Side-chain recognition between a minibinder and a VapC family toxin

The target is a VapC family toxin from a type II toxin-antitoxin system of Chloroflexota, possibly a single domain of it: MQLTLNLEFIPATPRNLIRPIIWLDAGWASALLGFTKKVEISQALSDALQHGDEDEHDQQLYDALWLAHHHLVIDQRPSLSFTFDYLHNDKLRGRYLERSLRLHVEEREDLILLGLLQDFPIPSNQPKE

The starting design is a minibinder of 63 residues: MKFEIVEIRRFYDKDGKLAEVAALLRRPDGRLTVLRRPGTENIKEAAIELYYREYGEYPKNIN

The two are predicted to dock like this:
């Protein structure tokens, strides 16, 4: 499956530019897992799991969504950060590499979001001067 | 926390043959991980062997 993004031009501003978070439809895997809301993943998560093999990428996204499904639906935790440990098949070296990501899943009214922890802005305390 | 197989999912190829089995495992520290094996393997036995490889002993319970 190929994910297609439409990015509108965003004029550059000087320092402190905040980049928009891009969310991608995950309907193919979410339907297989039995989600009842629309599920999106962040572009950053999709990129972090991309190691060059499309089948492995799909499998790892499925597995990440499987963990998220368990947390949201079975454990009934509508907002949770968790560790995703997985193996990447490094075919050039003939071995599996252990990989680990911190993910966050958040259920909203009509949507479920799964991304890297940093894809969910935590309000920083910026005291007003 | 208890080592446990939380869920098993089976993946079939286009001919209806069982190609792969995957287990969602809860590790003793509470983390969830996925163990994936060819459909010809017993996934419960594979989970027990994974535990032995990581902890040096067989688990006392597994469901």
């Amino acid at each position: 499956m190929q994910l297609t993004l439409n990015l509108e031009f965003i004029p550059a501003t000087p320092r402190n530019l905040i980049r928009p978070i891009i969310w991608l439809d995950a309907g193919w895997a979410s339907a297989l897992l039995g989600f009842t809301k629309k599920v999106e993943i962040s572009q950053a998560l999709s990129d972090a799991l991309q190691h060059g093999d499309e089948d492995e990428h799909d499998q790892q996204l499925y597995d990440a969504l499987w963990l998220a499904h368990h947390h949201l639906v079975i454990d009934q935790r509508p907002s949770l950060s968790f560790t995703f440990d997985y193996l990447h098949n490094d075919k050039l070296r003939g071995r599996y590499l252990e990989r680990s990501l911190r993910l966050h899943v958040e259920e909203r009214e009509d949507l479920i979001l799964l991304g890297l922890l940093q894809d969910f802005p935590i309000p920083s305390n910026q005291p007003k001067e | 926390m208890k080592f446990e197989i939380v869920e098993i999912r089976r993946f079939y190829d286009k001919d209806g043959k069982l190609a792969e089995v995957a287990a969602l495992l809860r590790r003793p520290d509470g983390r969830l991980t996925v163990l994936r094996r060819p459909g010809t393997e017993n996934i419960k036995e594979a989970a027990i062997e994974l535990y032995y490889r990581e902890y040096g002993e067989y688990p006392k319970n597994i469901n």

The site centres on a target helix bearing Tyr62, Trp66, Leu67 and His70. The binder covers it with three strands, setting Ala22, Leu24 and Val34 against target Trp66. Around this patch, binder Arg26, Arg31 and Arg36 form salt bridges with target Asp75, Asp85 and Asp63, respectively. All structures and binding effects here are computed, not measured. Each candidate is made from the best design so far, called the reference, and compared with it.

The predicted affinity conferred by E20N+T33S exceeds that of the starting design. Binder position 20 only grazes target Gln59 before and after, while position 33 trades a marginal contact with target Asp85 for one with Leu67. Binder Val34 gains packing against that leucine, but other contacts lapse, so the gain has no clear structural explanation. This candidate becomes the reference.

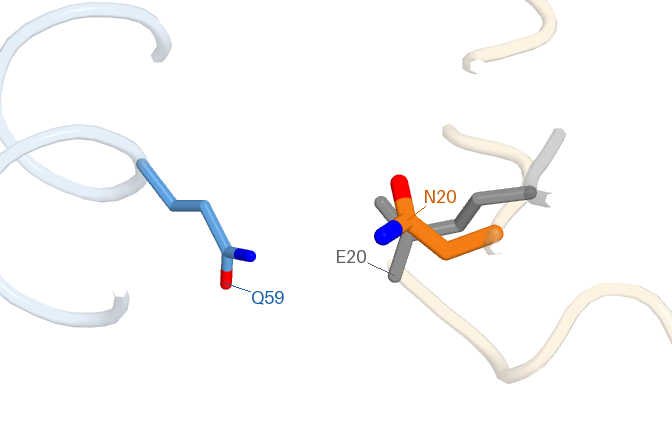
E20N beside target Gln59, with the old side chain gray, the new one orange and the target blue. Dashes in these pictures mark polar contacts in a single prediction; the text counts only contacts that most of the models share.

One would expect the A22Y+S33V candidate to bind far more weakly than the reference. It has no reliable bound structure. Binder Ala22, on the second strand, lies against target Trp66, where a tyrosine ring may not fit, although S33V could contribute.

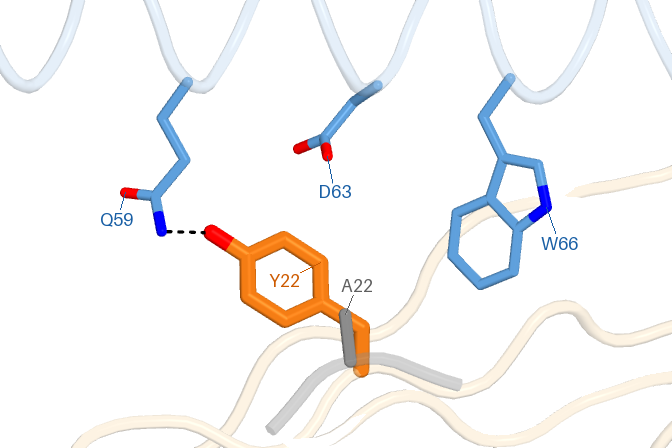
A22Y with target Gln59, Asp63 and Trp66.

With L24F+V34F, computed binding comes out much weaker, and the binder cannot be placed with confidence. Both original side chains rest on target Trp66 and Leu67, so two rigid rings plausibly overfill the centre of the interface.

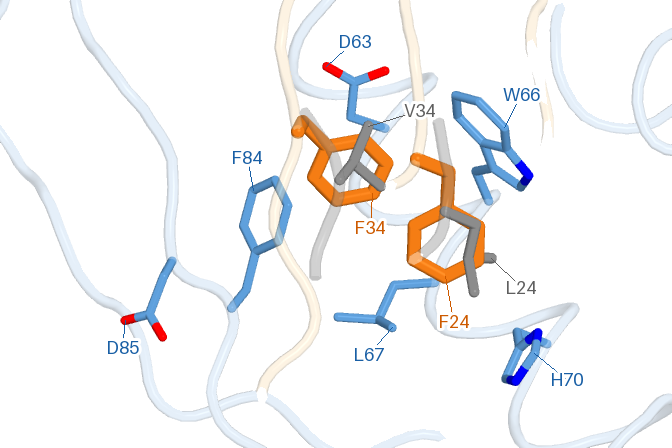
L24F+V34F around target Trp66, Leu67 and His70.

For R26N+V34F, the predicted verdict is a severely impaired binder with no settled orientation. Asparagine cannot reproduce the salt bridge from binder Arg26 to target Asp75, and phenylalanine again replaces a compact valine on the third strand. Either mutation could be responsible.

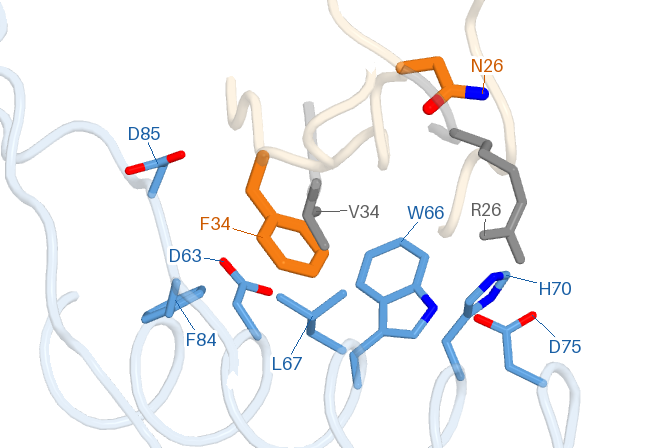
R26N+V34F with target Asp63, Trp66, Leu67 and Asp75.

If R26N+L32Q is introduced, the reference is expected to remain the better binder. Binder Gln32 hydrogen-bonds to target His70 and His71, against which leucine had packed, but Asn26 loses the link to target Asp75, and binder Glu7 loses its hydrogen bond to target Trp66. The new neutral bonds apparently do not repay these losses.

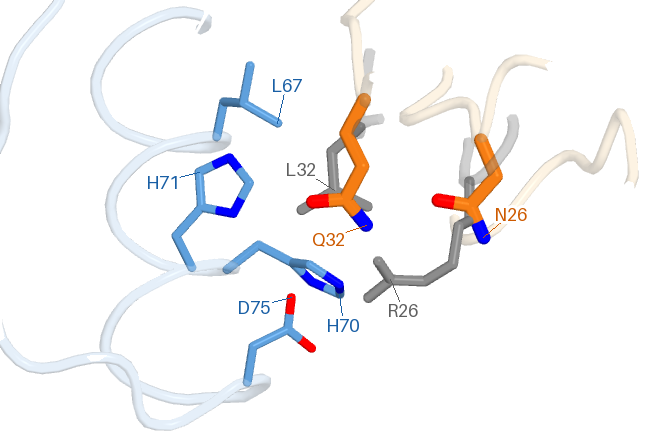
R26N+L32Q near target His70, His71 and Asp75.

Binding with A22G+L24G is predicted to worsen sharply, and no dependable complex emerges. Glycine strips away the binder side chains that cover target Trp66, Leu67 and His70, and may also loosen the second strand.

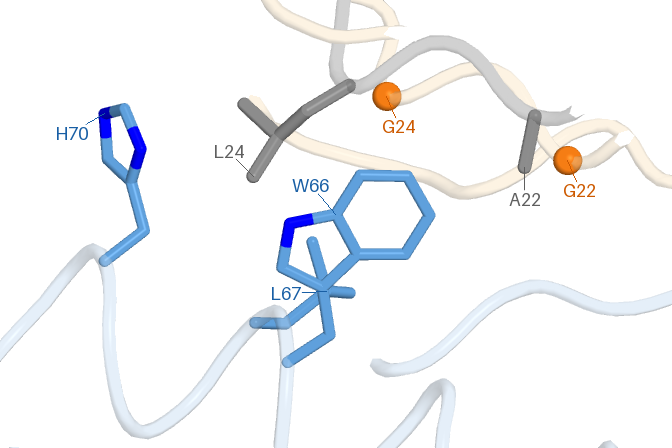
A22G+L24G opposite target Trp66, Leu67 and His70.

The modelled affinity conferred by R9Y+A22I trails that of the reference by a wide margin, and the binding geometry is uncertain. In the reference, binder Arg9 on the first strand hydrogen-bonds to target Tyr62 and joins binder Ala22 against target Trp66. Crowding at position 22 is again plausible, though inseparable from the loss of arginine.

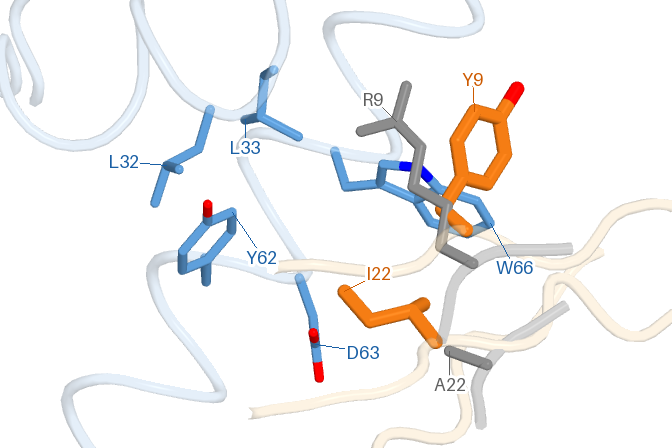
R9Y+A22I with target Tyr62, Asp63 and Trp66.

The V6L+R36E candidate would be expected to bind more weakly than the reference. Binder position 6 stays at the fringe of target His70. Binder Glu36 still leans on target Gln59 but forfeits the salt bridge to Asp63, and an acid near that aspartate is probably repelled.

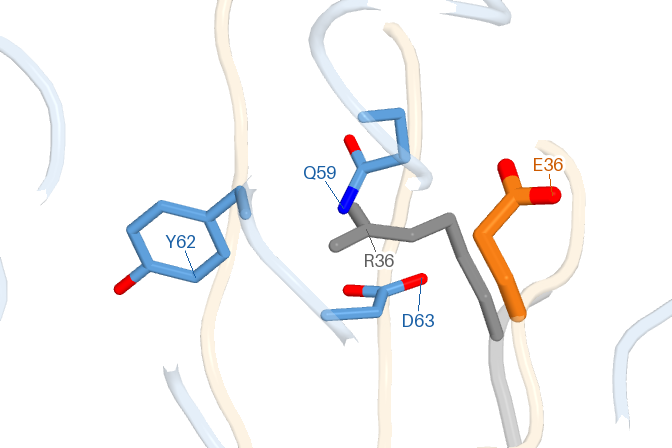
R36E beside target Gln59, Tyr62 and Asp63.

With E7H, predicted binding comes out weaker. Histidine keeps the first strand in contact with target Trp66 but lacks the hydrogen bond made by glutamate. This lone mutation shows a preference for glutamate, whether for its hydrogen bonding, its charge or its flexibility.

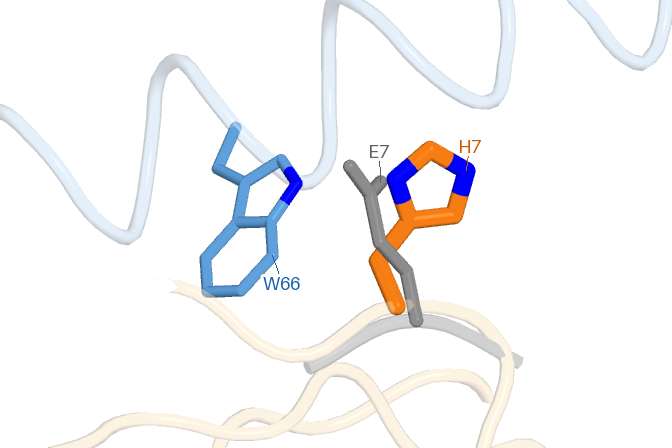
E7H against target Trp66.

The computed verdict on E7K+R36W is a greatly impaired binder, without a trustworthy docked arrangement. Lysine cannot accept a hydrogen bond from target Trp66 as glutamate can, and tryptophan offers target Asp63 bulk in place of a complementary charge. Both changes may matter.

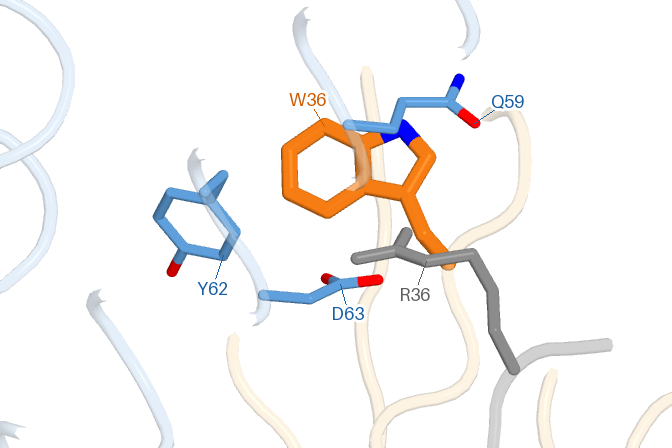
R36W with target Gln59, Tyr62 and Asp63.

If S33T+R37F goes ahead, the reference is predicted to be much the better binder. The restored binder Thr33 only brushes target Asp85, and position 37 has no persistent target contact as either arginine or phenylalanine. The contacts do not account for so large a loss.

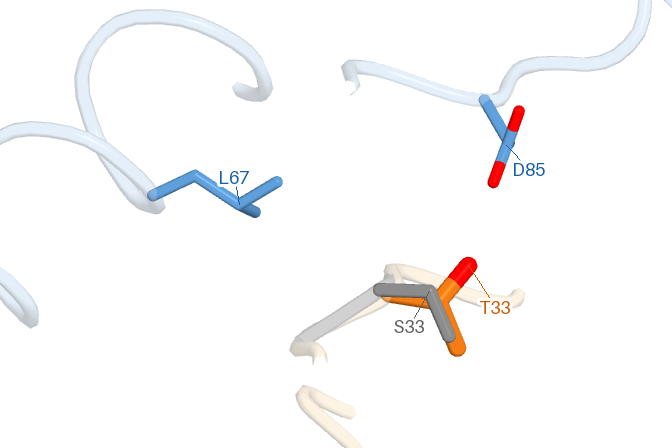
S33T near target Leu67 and Asp85.

Modelled binding with F11Q+R36H worsens. Binder Gln11 scarcely reaches target Tyr62, which phenylalanine had covered, and binder His36 makes a hydrogen bond to target Asp63 in place of a salt bridge. Reduced burial and weaker charge pairing are both likely costs.

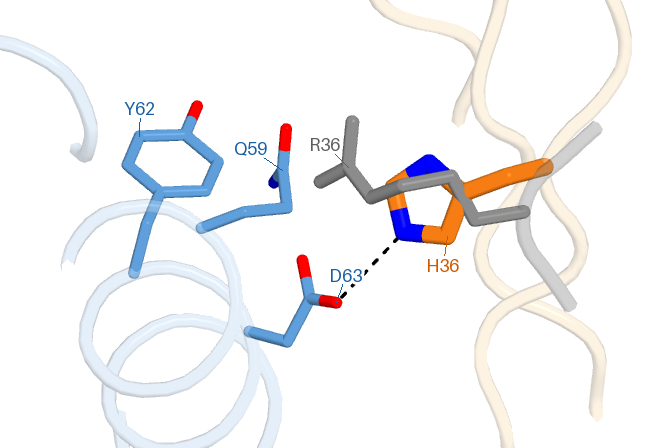
R36H alongside target Gln59, Tyr62 and Asp63.

The affinity computed for N61S exceeds that of the reference. This binder loop position makes no lasting target contact with either side chain, and binder Glu7 even loses its hydrogen bond to target Trp66, so that bond is not indispensable. The interface leaves the improvement unexplained. N61S is carried forward into the reference.

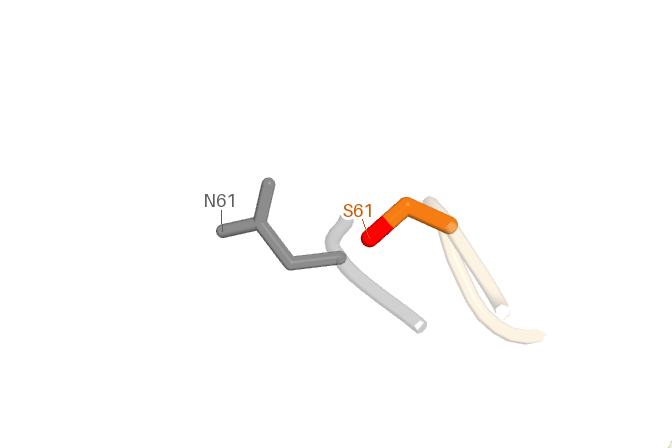
N61S, with no target residue near enough to be drawn.

One would expect E7D+R36S to bind much less tightly than this reference, and its placement on the target is unresolved. Aspartate shortens the binder side chain lying on target Trp66, while serine has neither the charge nor, probably, the reach to pair with target Asp63.

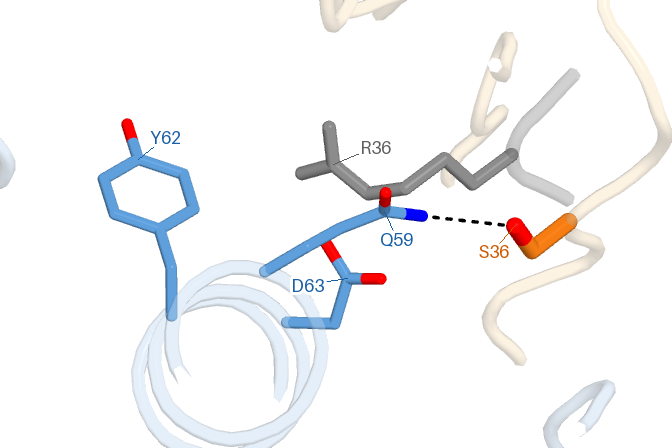
R36S facing target Gln59, Tyr62 and Asp63.

With A23Y+R31T, binding comes out far weaker in the prediction. Binder Thr31 gives up the salt bridge to target Asp85, while Tyr23, like alanine, hardly meets target Trp66. Since strand side chains alternate in direction, the tyrosine may instead disturb the binder's own core. The two effects cannot be separated.

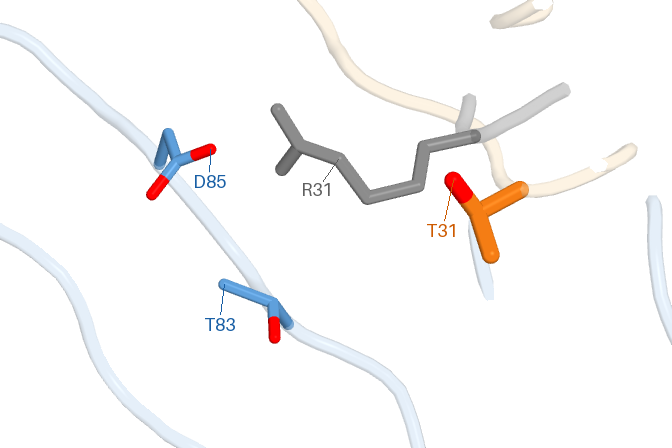
R31T near target Thr83 and Asp85.

For V34K+R36Q, the predicted verdict is an improved binder, which becomes the reference. Where valine had packed against the helix, binder Lys34 takes over the salt bridge to target Asp63 from position 36, lies against target Phe84, and hydrogen-bonds to target Gln60 and the backbone of Asp85. Binder Gln36 bonds to target Gln60 and the backbone of Leu87. The binder shifts, losing the bridge from its Arg31 to target Asp85, while its Glu7 bonds to target Trp66 and His70. The mutations plausibly cooperate, with lysine supplying the charge that glutamine lacks, though neither is tested alone.

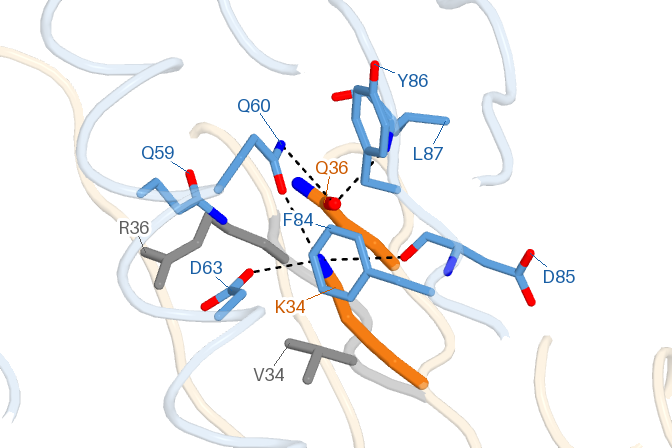
V34K+R36Q among target Gln60, Asp63, Phe84, Asp85 and Leu87.

If R9I+K34H is introduced, the reference is expected to remain the better binder by far. Binder Ile9 preserves packing with target Tyr62 and Trp66, and binder His34 hydrogen-bonds to target Asp63 and the Asp85 backbone. However, the salt bridges that both Arg9 and Lys34 of the reference make to target Asp63 disappear, suggesting that neutral partners serve this aspartate poorly.

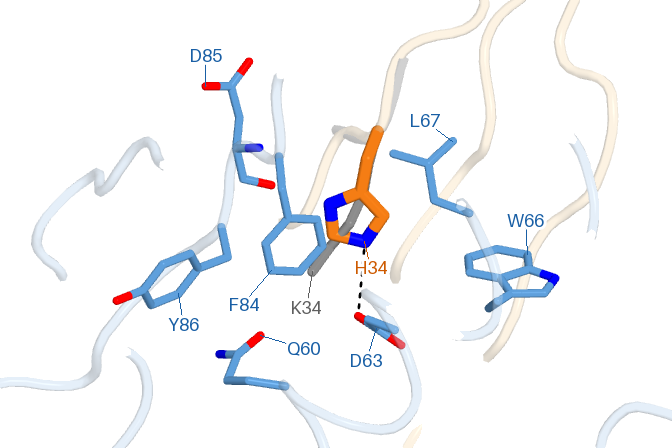
K34H with target Asp63, Leu67, Phe84 and Asp85.

Binding with R9Y+L24F is computed to worsen greatly, leaving no convincing bound model. Tyrosine removes a positive charge beside target Asp63, and phenylalanine may crowd target Trp66 and His70. Each mutation has also appeared in an earlier unfavorable pair, but never alone.

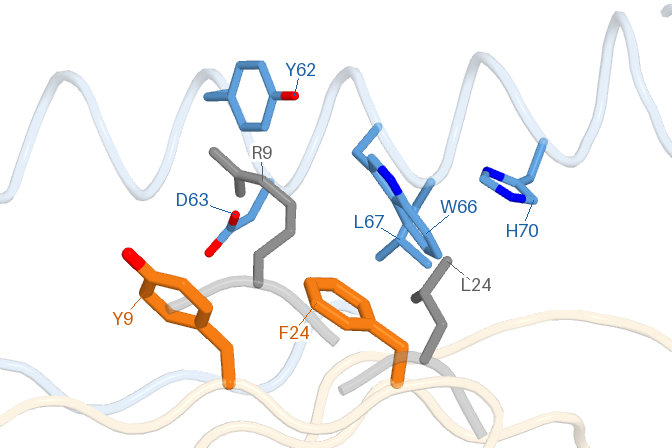
R9Y+L24F with target Tyr62, Asp63, Trp66 and His70.

The best design carries E20N+T33S+V34K+R36Q+N61S, has a confidently modelled interface, and is predicted to bind far better than the start: MKFEIVEIRRFYDKDGKLANVAALLRRPDGRLSKLQRPGTENIKEAAIELYYREYGEYPKSIN

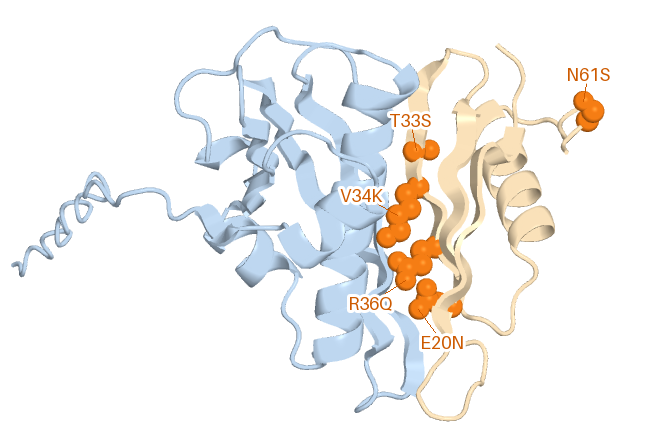
The final complex, with the target pale blue, the binder pale orange and side chains that differ from the start as orange spheres.

The predictions favor a binder that covers target Trp66, Leu67, His70 and His71 with modest aliphatic side chains, here Ala22, Leu24 and Leu32. They also favor positive charge beside target Asp63, supplied first by binder Arg36 and finally by Lys34 and Arg9. Around this centre, binder Glu7 hydrogen-bonds to target Trp66 and His70, binder Arg26 pairs with target Asp75, and binder Lys34 and Gln36 reach target Gln60 and the backbone of a target strand. Binder Asn20, Ser33 and Ser61 accompany predicted gains whose cause is unclear.

The predictions disfavor histidine at binder position 7 and, on the evidence of paired mutations only, larger residues at 22, aromatic rings at 9, 23, 24 or 34, and glycines at 22 and 24. They also argue against removing a positive partner of target Asp63 or Asp75 without supplying another.